Engineer: The target is a MafI family immunity protein from Actinomycetes: MGEEVDFRQAQADILALLNESPITSGDVRADVRELVQVGELGLAFDTLCSWIFEDSLAISRHFYERLKVLGDELEEKAAVNRLDELIVE

The starting binder is a nanobody, numbered sequentially along its chain: QVQLVESGGGLVQPGGSLRLSCAASGFTLRFYELYWVRQAPGKGPEWLSHMSRYKGITKYTDSVKGRFTISRDNAKNTLYLQMNSLKPDDTAVYYCVAGYFFSRKFVYWGQGTQVTVSS

Computed backbone of the complex, before any changes:
């Protein structure tokens, strides 16, 4: 049995990151949830990361590392590349 | 059925204008970064314009800046390209593209619409 991306765990991980994120836009949060609901996990993750970047939202190193881990698992590494610029502390 | 369908191409004289439309069906356009790309005969693709999905930030290649305007109407699930001051060098097949932000995954491509600028 090889290691596989657990679809349900990835859904939960994206939603957890969204809930803990500095995103305050109701529209963006609703879009991420909708994308997770319909199984568009790559797009949901990209949406989460791109909004954090475009709105220049500060994130902790711990939050960033969780993004990196999930980005690797979803094959969305590029979505996280410049978010290290937003780490505070 | 998931697709992007361009329309509005045709033959136009130099100095003229055209408005291209790109209708999405089977998916919601507002979730995507949007692009216009053209390909002239014997040339590689030229990425003309980009519109960000949330803040509506637009970028243009130098060859079309000031003449072309990208826009979207999320209620109609449609992307547009307004093309003014057309030149013979603008002759190409024009494609709309929907994709991801940083990963540059270009997920959906239209079939293309021909624009011919000629006297």
């Amino acid at each position: 049995m090889g290691e596989e991306v657990d679809f349900r765990q990835a859904q939960a991980d994206i939603l957890a990151l969204l809930n803990e994120s500095p995103i305050t836009s109701g529209d963006v949060r609703a879009d991420v949830r909708e994308l997770v609901q319909v199984g568009e996990l790559g797009l949901a993750f990209d949406t989460l990361c791109s909004w954090i970047f475009e709105d220049s939202l500060a994130i902790s190193r711990h939050f960033y590392e969780r993004l990196k881990v999930l980005g690797d698992e979803l094959e969305e590494k590029a979505a996280v590349n410049r978010l290290d610029e937003l780490i505070v502390e | 059925q998931v697709q992007l369908v361009e329309s509005g191409g045709g033959l136009v004289q130099p100095g003229g204008s055209l408005r291209l439309s790109c209708a999405a069906s089977g998916f919601t356009l507002r979730f995507y970064e949007l692009y216009w790309v053209r390909q002239a005969p014997g040339k590689g693709p030229e990425w003309l314009s980009h519109m960000s999905r949330y803040k509506g930030i637009t970028k243009y290649t130098d060859s079309v800046k000031g003449r072309f305007t990208i826009s979207r109407d999320n209620a109609k699930n449609t992307l547009y390209l307004q093309m003014n001051s057309l030149k013979p060098d603008d002759t190409a097949v024009y494609y709309c593209v929907a994709g991801y932000f940083f990963s540059r995954k270009f997920v959906y491509w239209g079939q293309g619409t021909q624009v011919t600028v000629s006297s």

Analyst: Every structure and outcome here is a prediction, with no binding measurements behind it.

Engineer: Take Tyr32Lys/Tyr54Phe. The binder's Tyr32, in CDR1, rests against target Leu43. Its Tyr54, in CDR2, lies against target Val28, Asp31, Thr47 and Trp51 and hydrogen-bonds to Asp31. What happens?

Analyst: The variant ranks far lower than the starting design, with no reliable binding pose. Lysine puts charge beside a hydrophobic residue, and phenylalanine lacks the hydrogen-bonding hydroxyl. Either could be responsible.

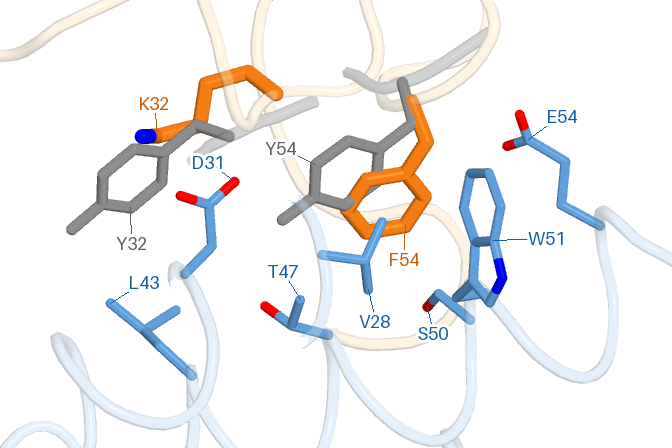
Tyr54Phe and Tyr32Lys near target Asp31, Leu43 and Trp51, with old side chains gray, new ones orange and target residues blue. Here and below, any dashes link polar atoms that lie close in one sampled model; the discussion ignores those that don't recur across predictions.

Engineer: What about Arg53Leu? This CDR2 arginine forms a salt bridge with target Asp46, and both touches and hydrogen-bonds to Thr47.

Analyst: It is predicted to be harmful, and the binder's placement becomes uncertain. Leucine probably leaves those polar target groups without a partner.

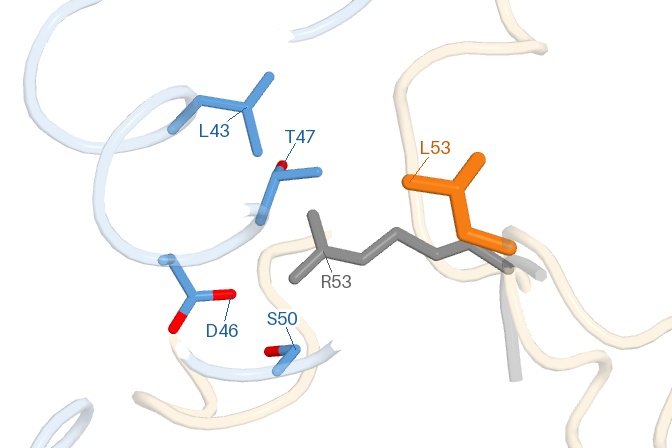
Arg53Leu beside target Asp46 and Thr47.

Engineer: And Arg53Gln, at that same contact with target Asp46 and Thr47?

Analyst: That is predicted to be harmless, but no gain, so the starting design stays. Glutamine only grazes target Thr47, Ser50 and Trp51, while binder Tyr54 trades target Val28 and its Asp31 hydrogen bond for Glu54 and Asp55. Polarity may matter more than charge at position 53.

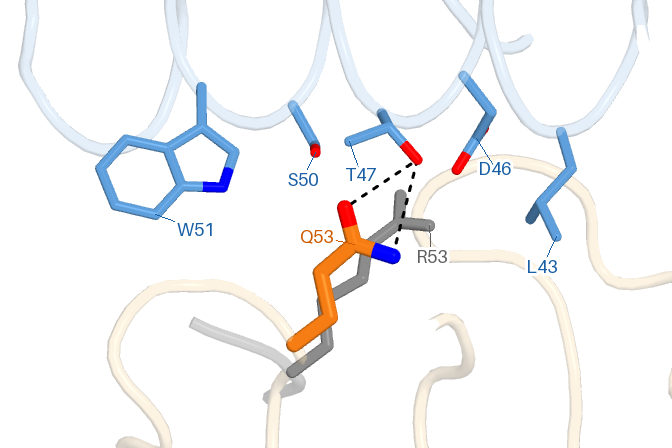
Arg53Gln among target Asp46, Thr47, Ser50 and Trp51.

Engineer: How does Tyr54Leu/Lys105His fare? Tyr54 covers the target's Val28 and Trp51 patch. Lys105, in CDR3, pairs with target Glu76 and hydrogen-bonds to the Glu75 backbone.

Analyst: It ranks lower and yields no trustworthy pose. Leucine gives up the ring and hydroxyl, while mostly neutral histidine is likely a poorer partner for glutamate.

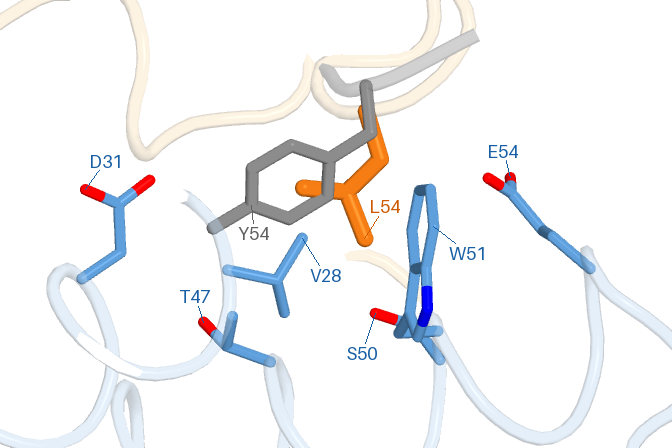
Tyr54Leu near target Val28, Asp31, Thr47 and Trp51.

Engineer: Consider Phe31Asp/Tyr54Trp. Phe31, in CDR1, lies against target Asp31, Glu34 and Leu35, and Tyr54 also reaches that aspartate.

Analyst: The modelled interface deteriorates sharply, leaving no dependable pose. The new aspartate may be repelled by the target's acids, and tryptophan may crowd the tyrosine's site.

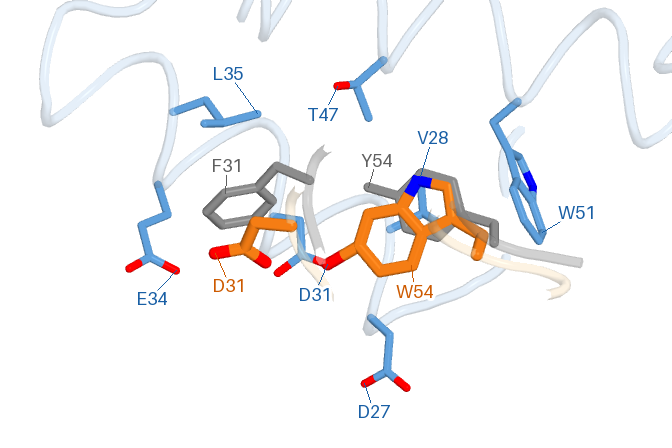
Tyr54Trp and Phe31Asp near target Asp31, Glu34, Leu35 and Trp51.

Engineer: What of Phe31Pro/Phe101His? Phe31 covers target Leu35. Phe101, in CDR3, contacts target Ser50 and Phe53, and its backbone hydrogen-bonds to Asp46.

Analyst: The pair is predicted to impair binding severely, and no clear pose emerges. Both substitutions reduce hydrophobic surface, and proline may also distort CDR1.

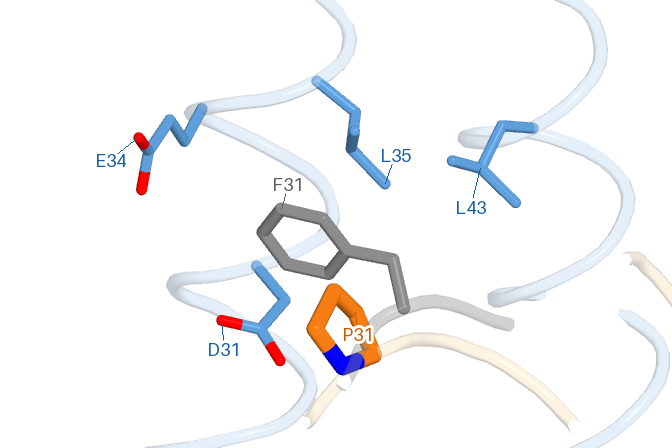
Phe31Pro beside target Asp31, Glu34 and Leu35.

Engineer: Take Phe31Tyr/Ser52Tyr/Tyr100Ile/Ser103Tyr. Phe31 sits by target Leu35, and Ser52 in CDR2 brushes target Glu54. In CDR3, Tyr100 contacts target Gly42, Leu43, Asp46 and Glu76 and hydrogen-bonds to the Leu43 backbone, while Ser103 skims Asp46, Glu76 and Ala78.

Analyst: This variant ranks lower, with its placement unresolved. Large rings may not fit where the serines sit, and isoleucine cannot make Tyr100's side-chain hydrogen bond, but no single cause is isolated.

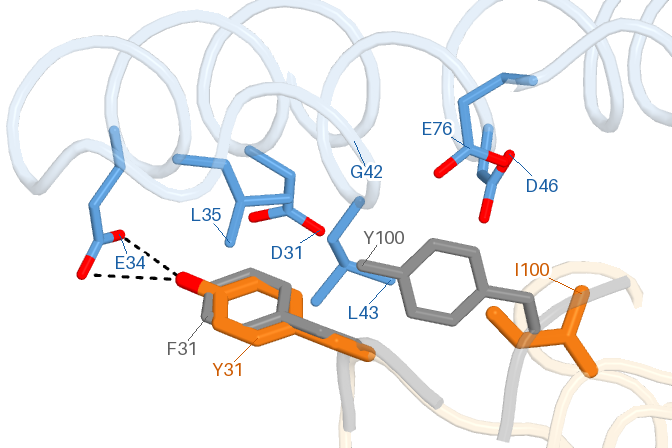
Phe31Tyr and Tyr100Ile near target Glu34, Leu35, Leu43 and Asp46.

Engineer: How about Arg30His/Phe101Tyr? Arg30, in CDR1, forms salt bridges with target Asp31 and Glu34, and Phe101 leans on target Ser50 and Phe53.

Analyst: The ranking is essentially unchanged, so neither is kept. His30 hydrogen-bonds to target Asp31. Tyr101 preserves the phenylalanine's contacts and also touches target Glu54. Retaining a ring there and a polar contact at position 30 seems sufficient.

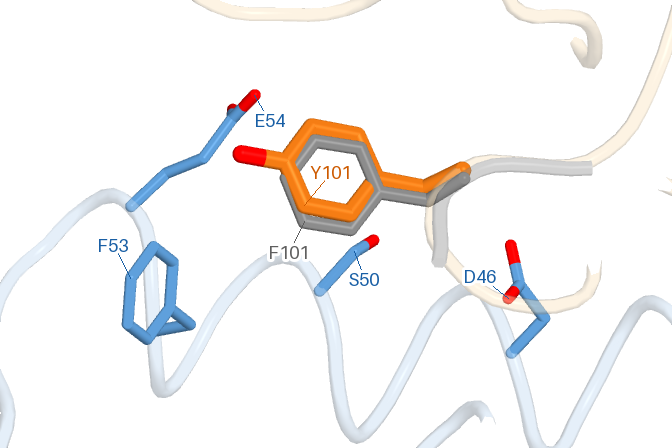
Phe101Tyr beside target Asp46, Ser50, Phe53 and Glu54.

Engineer: And Arg30Asn/Phe31Lys/Lys55Asn/Phe101Lys? Arg30 and Phe31 meet target Asp31 and Glu34, and Phe101 meets target Phe53. Lys55, in CDR2, touches target Trp51, Glu54 and Asp55, hydrogen-bonding to the Glu54 backbone and pairing with Asp55.

Analyst: It is predicted to be very harmful, with no credible pose. The original salt bridges and aromatic packing at these positions go together, and the new lysines apparently cannot compensate, even on an acidic target.

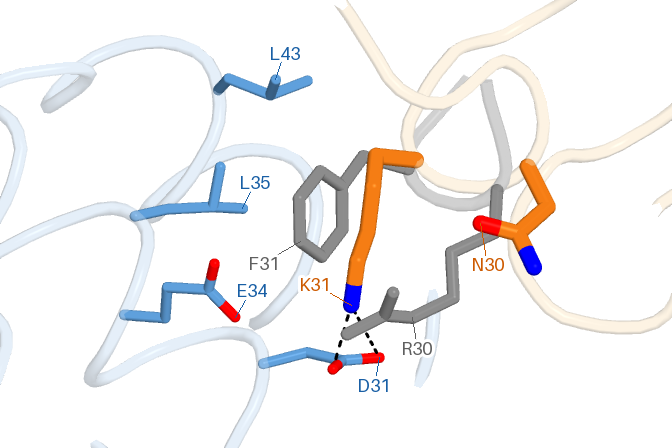
Phe31Lys and Arg30Asn near target Asp31, Glu34 and Leu35.

Engineer: What does Phe31Gly/Ser52Gly do? Phe31 packs against target Asp31, Glu34 and Leu35, whereas Ser52 hardly reaches target Glu54.

Analyst: The variant ranks much lower and has no settled pose. Losing the ring is the likelier cause, though glycines could also loosen both loops.

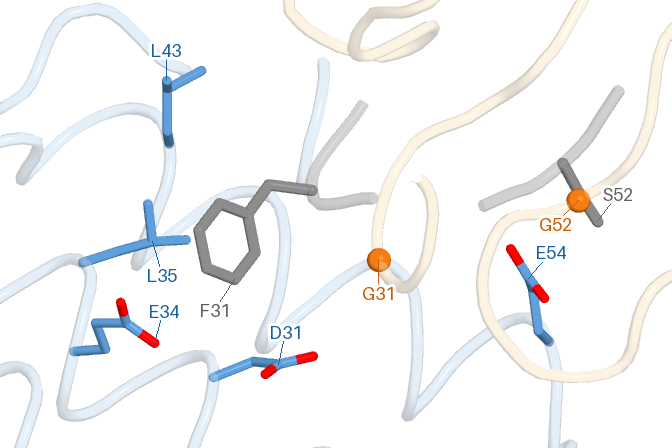
Phe31Gly and Ser52Gly near target Asp31, Leu35 and Glu54.

Engineer: Consider Glu33Leu/Tyr54Pro. Glu33, in CDR1, sits near the like-charged target Glu54, and Tyr54 spans target Val28 to Trp51.

Analyst: The modelled interface deteriorates, and the pose is uncertain. Any relief of charge repulsion is probably outweighed by losing the tyrosine or constraining CDR2 with proline.

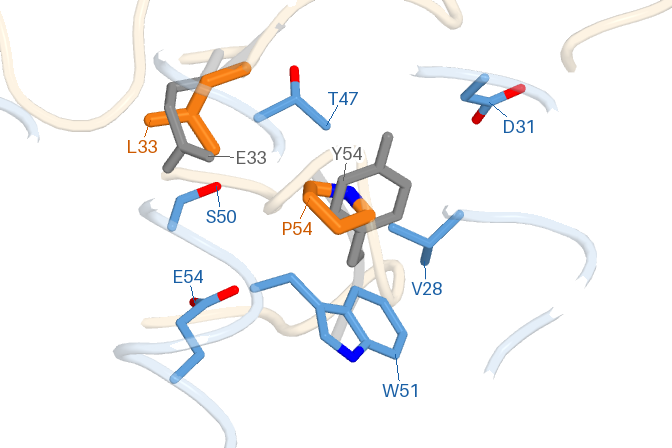
Tyr54Pro and Glu33Leu near target Val28, Trp51 and Glu54.

Engineer: What about Lys55Asn alone, where the lysine lies along target Trp51 and Glu54 and pairs with Asp55?

Analyst: It is predicted to impair binding, with no reliable placement. Asparagine is shorter and neutral, which suggests this position needs lysine's reach, its charge or both.

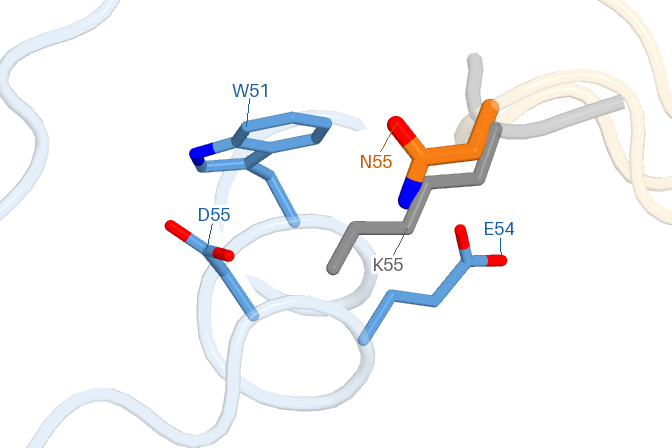
Lys55Asn, laid onto the earlier design's pose, beside target Trp51, Glu54 and Asp55.

Engineer: And Phe102Ile? This CDR3 ring rests on target Phe53 and Ala79.

Analyst: The modelled interface improves, making this the best design so far. Ile102 keeps those contacts and adds target Cys49 and Ser50. Binder Ser103 gains hydrogen bonds to target Asp46, although binder Lys55 lets go of Glu54. The smaller side chain may let the loop settle differently against this hydrophobic patch.

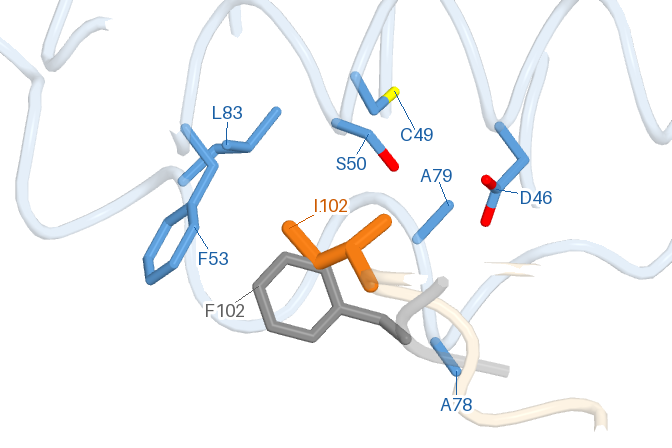
Phe102Ile among target Cys49, Ser50, Phe53 and Ala79.

Engineer: From that design, take Arg53Gln/Lys55Glu/Phe101Asp/Ile102Pro. Arg53 and Lys55 pair with target Asp46 and Asp55 respectively, while Phe101 and Ile102 cover target Ser50 and Phe53.

Analyst: It ranks far lower, without a convincing pose. Arg53Gln alone is tolerated in the starting design, so suspicion falls on the new acids facing an acidic surface and on proline reshaping CDR3.

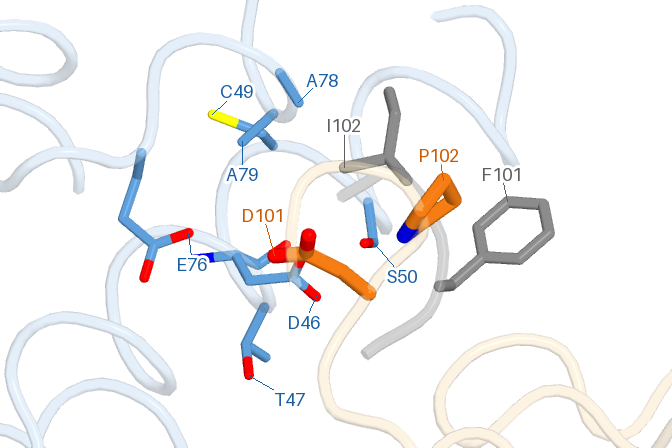
Ile102Pro and Phe101Asp, laid onto the earlier design's pose, near target Asp46, Cys49, Ser50 and Ala79.

Engineer: How does Phe31Thr/Tyr32Val fare? These rings lie against target Leu35 and Leu43 respectively.

Analyst: The pair is predicted to be very harmful, and the binder finds no clear position. Short, branched side chains probably cannot cover those leucines.

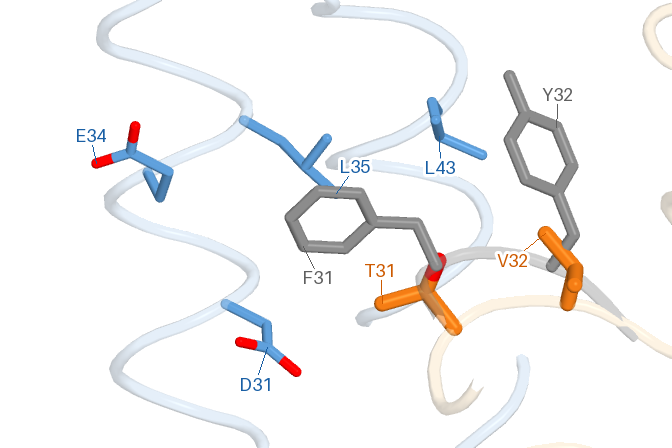
Phe31Thr and Tyr32Val near target Leu35 and Leu43.

Engineer: What of Arg30Tyr/Tyr100Leu? Arg30 pairs with target Asp31 and Glu34, and Tyr100 contacts target Gly42, Leu43, Asp46 and Glu76.

Analyst: It is predicted to be harmless, ranking about level, and is not carried forward. Tyr30 touches and hydrogen-bonds to target Asp31. Leu100 retains target Leu43 and Asp46, and binder Phe31 shifts from target Glu34 toward Leu43. Keeping that leucine covered may offset the lost contacts.

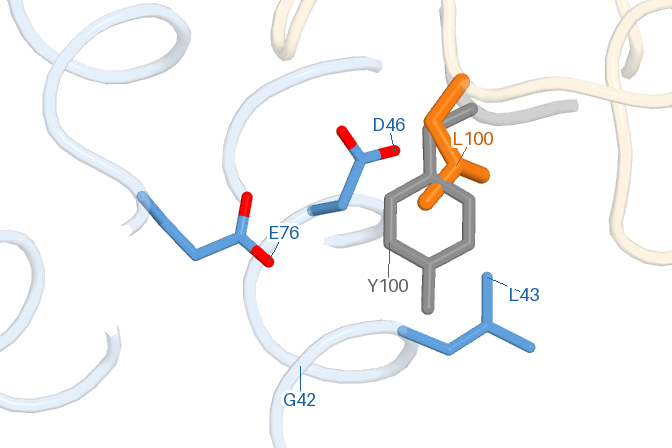
Tyr100Leu beside target Gly42, Leu43, Asp46 and Glu76.

Engineer: Consider Ser52Lys/Arg104Ser. Ser52 only brushes target Glu54, and Arg104, in CDR3, has no lasting target contact.

Analyst: This is predicted to be helpful and becomes the best design so far. Lys52 lies against target Glu54 and forms a salt bridge with it, while Ser104 stays unengaged. Binder Lys55 loses its packing against target Asp55. The new charge pair is the plausible cause, though it is not isolated.

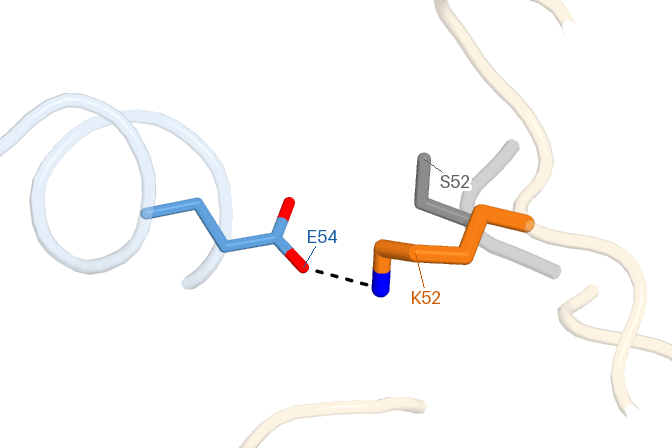
Ser52Lys beside target Glu54.

Engineer: On that design, what about Phe31Tyr/Tyr100Lys? Phe31 touches target Asp31, Glu34 and Leu35. Tyr100 lies across target Gly42, Leu43, Asp46 and Glu76, hydrogen-bonding to the Leu43 backbone.

Analyst: The variant ranks lower. Tyr31 hydrogen-bonds to target Glu34, and Lys100 forms a salt bridge with Glu76. However, position 100 loses Gly42 and the backbone hydrogen bond, and binder Arg53 stops packing against target Thr47. The new polar contacts may not repay the cost of placing polar groups near the target's leucines.

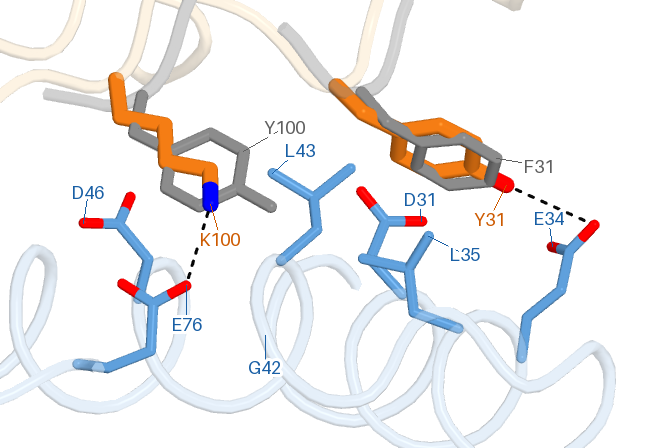
Tyr100Lys and Phe31Tyr near target Glu34, Leu35, Leu43 and Glu76.

Engineer: And Ile102Phe/Ser104Arg/Lys105Arg/Phe106Tyr, all in CDR3? Ile102 contacts target Ser50, Phe53 and Ala79, with a backbone hydrogen bond to Ser50. Lys105 engages target Glu76 and the Glu75 backbone. Ser104 and Phe106 make no steady contact.

Analyst: The modelled interface improves, and all are kept. Phe102 covers target Cys49, Ser50, Phe53, Ala78 and Ala79, and its backbone now bonds to Asp46. Arg105 keeps only the Glu76 salt bridge, Arg104 and Tyr106 stay unengaged, and binder Ser103 loses a hydrogen bond to Asp46. Broader packing may help, but isoleucine ranks higher in the earlier comparison, so the preference at 102 seems to depend on context.

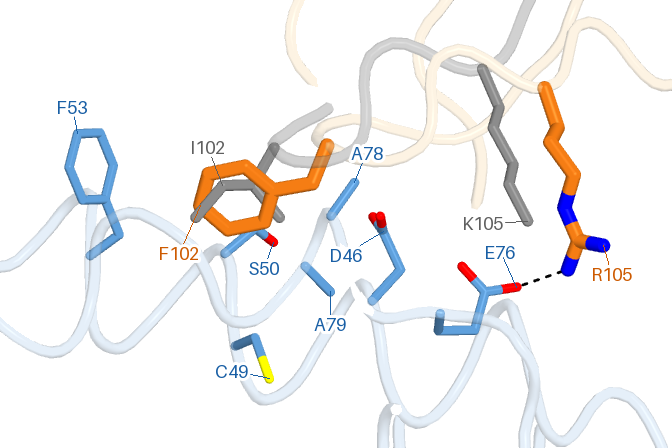
Ile102Phe and Lys105Arg near target Cys49, Phe53, Glu76 and Ala79.

Engineer: Which design is best overall?

Analyst: That last variant, which ranks far higher than the start and has a confidently modelled interface. Positions 102 and 104 have reverted, leaving Ser52Lys/Lys105Arg/Phe106Tyr as the net change.

Its sequence is: QVQLVESGGGLVQPGGSLRLSCAASGFTLRFYELYWVRQAPGKGPEWLSHMKRYKGITKYTDSVKGRFTISRDNAKNTLYLQMNSLKPDDTAVYYCVAGYFFSRRYVYWGQGTQVTVSS

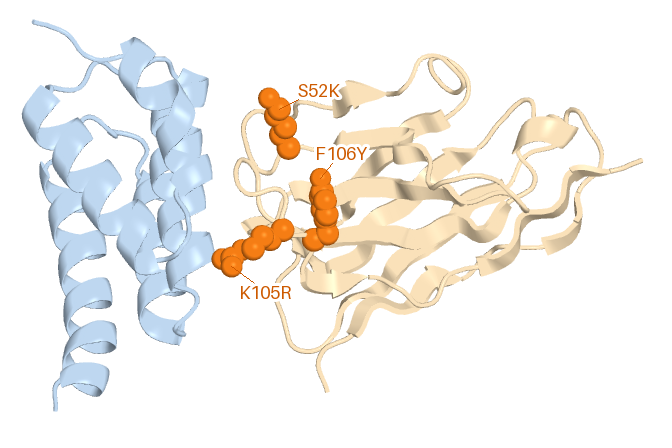
The final complex, with the target pale blue, the binder pale orange and side chains that differ from the start as orange spheres.

Engineer: What does this target want from a binder?

Analyst: The predictions favor hydrophobic packing bordered by positive charge. Binder Phe31, Tyr32 and Tyr54 cover target Leu35, Leu43, Val28 and Trp51. Every variant changing them ranks lower, though always with other substitutions present. In CDR3, the predictions favor tyrosine or leucine at 100, phenylalanine or tyrosine at 101, and phenylalanine or isoleucine at 102, with the loop's backbone hydrogen-bonding to target Asp46.

Around that core, they favor binder Lys52 by target Glu54, Lys55 by Asp55, and arginine or lysine at 105 by Glu76. Binder position 53 suits arginine or glutamine, and position 30 tolerates other hydrogen-bond donors for target Asp31. They disfavor leucine at 53, asparagine at 55, and combinations that add acids or prolines to these loops or trade the packing rings for small or charged side chains.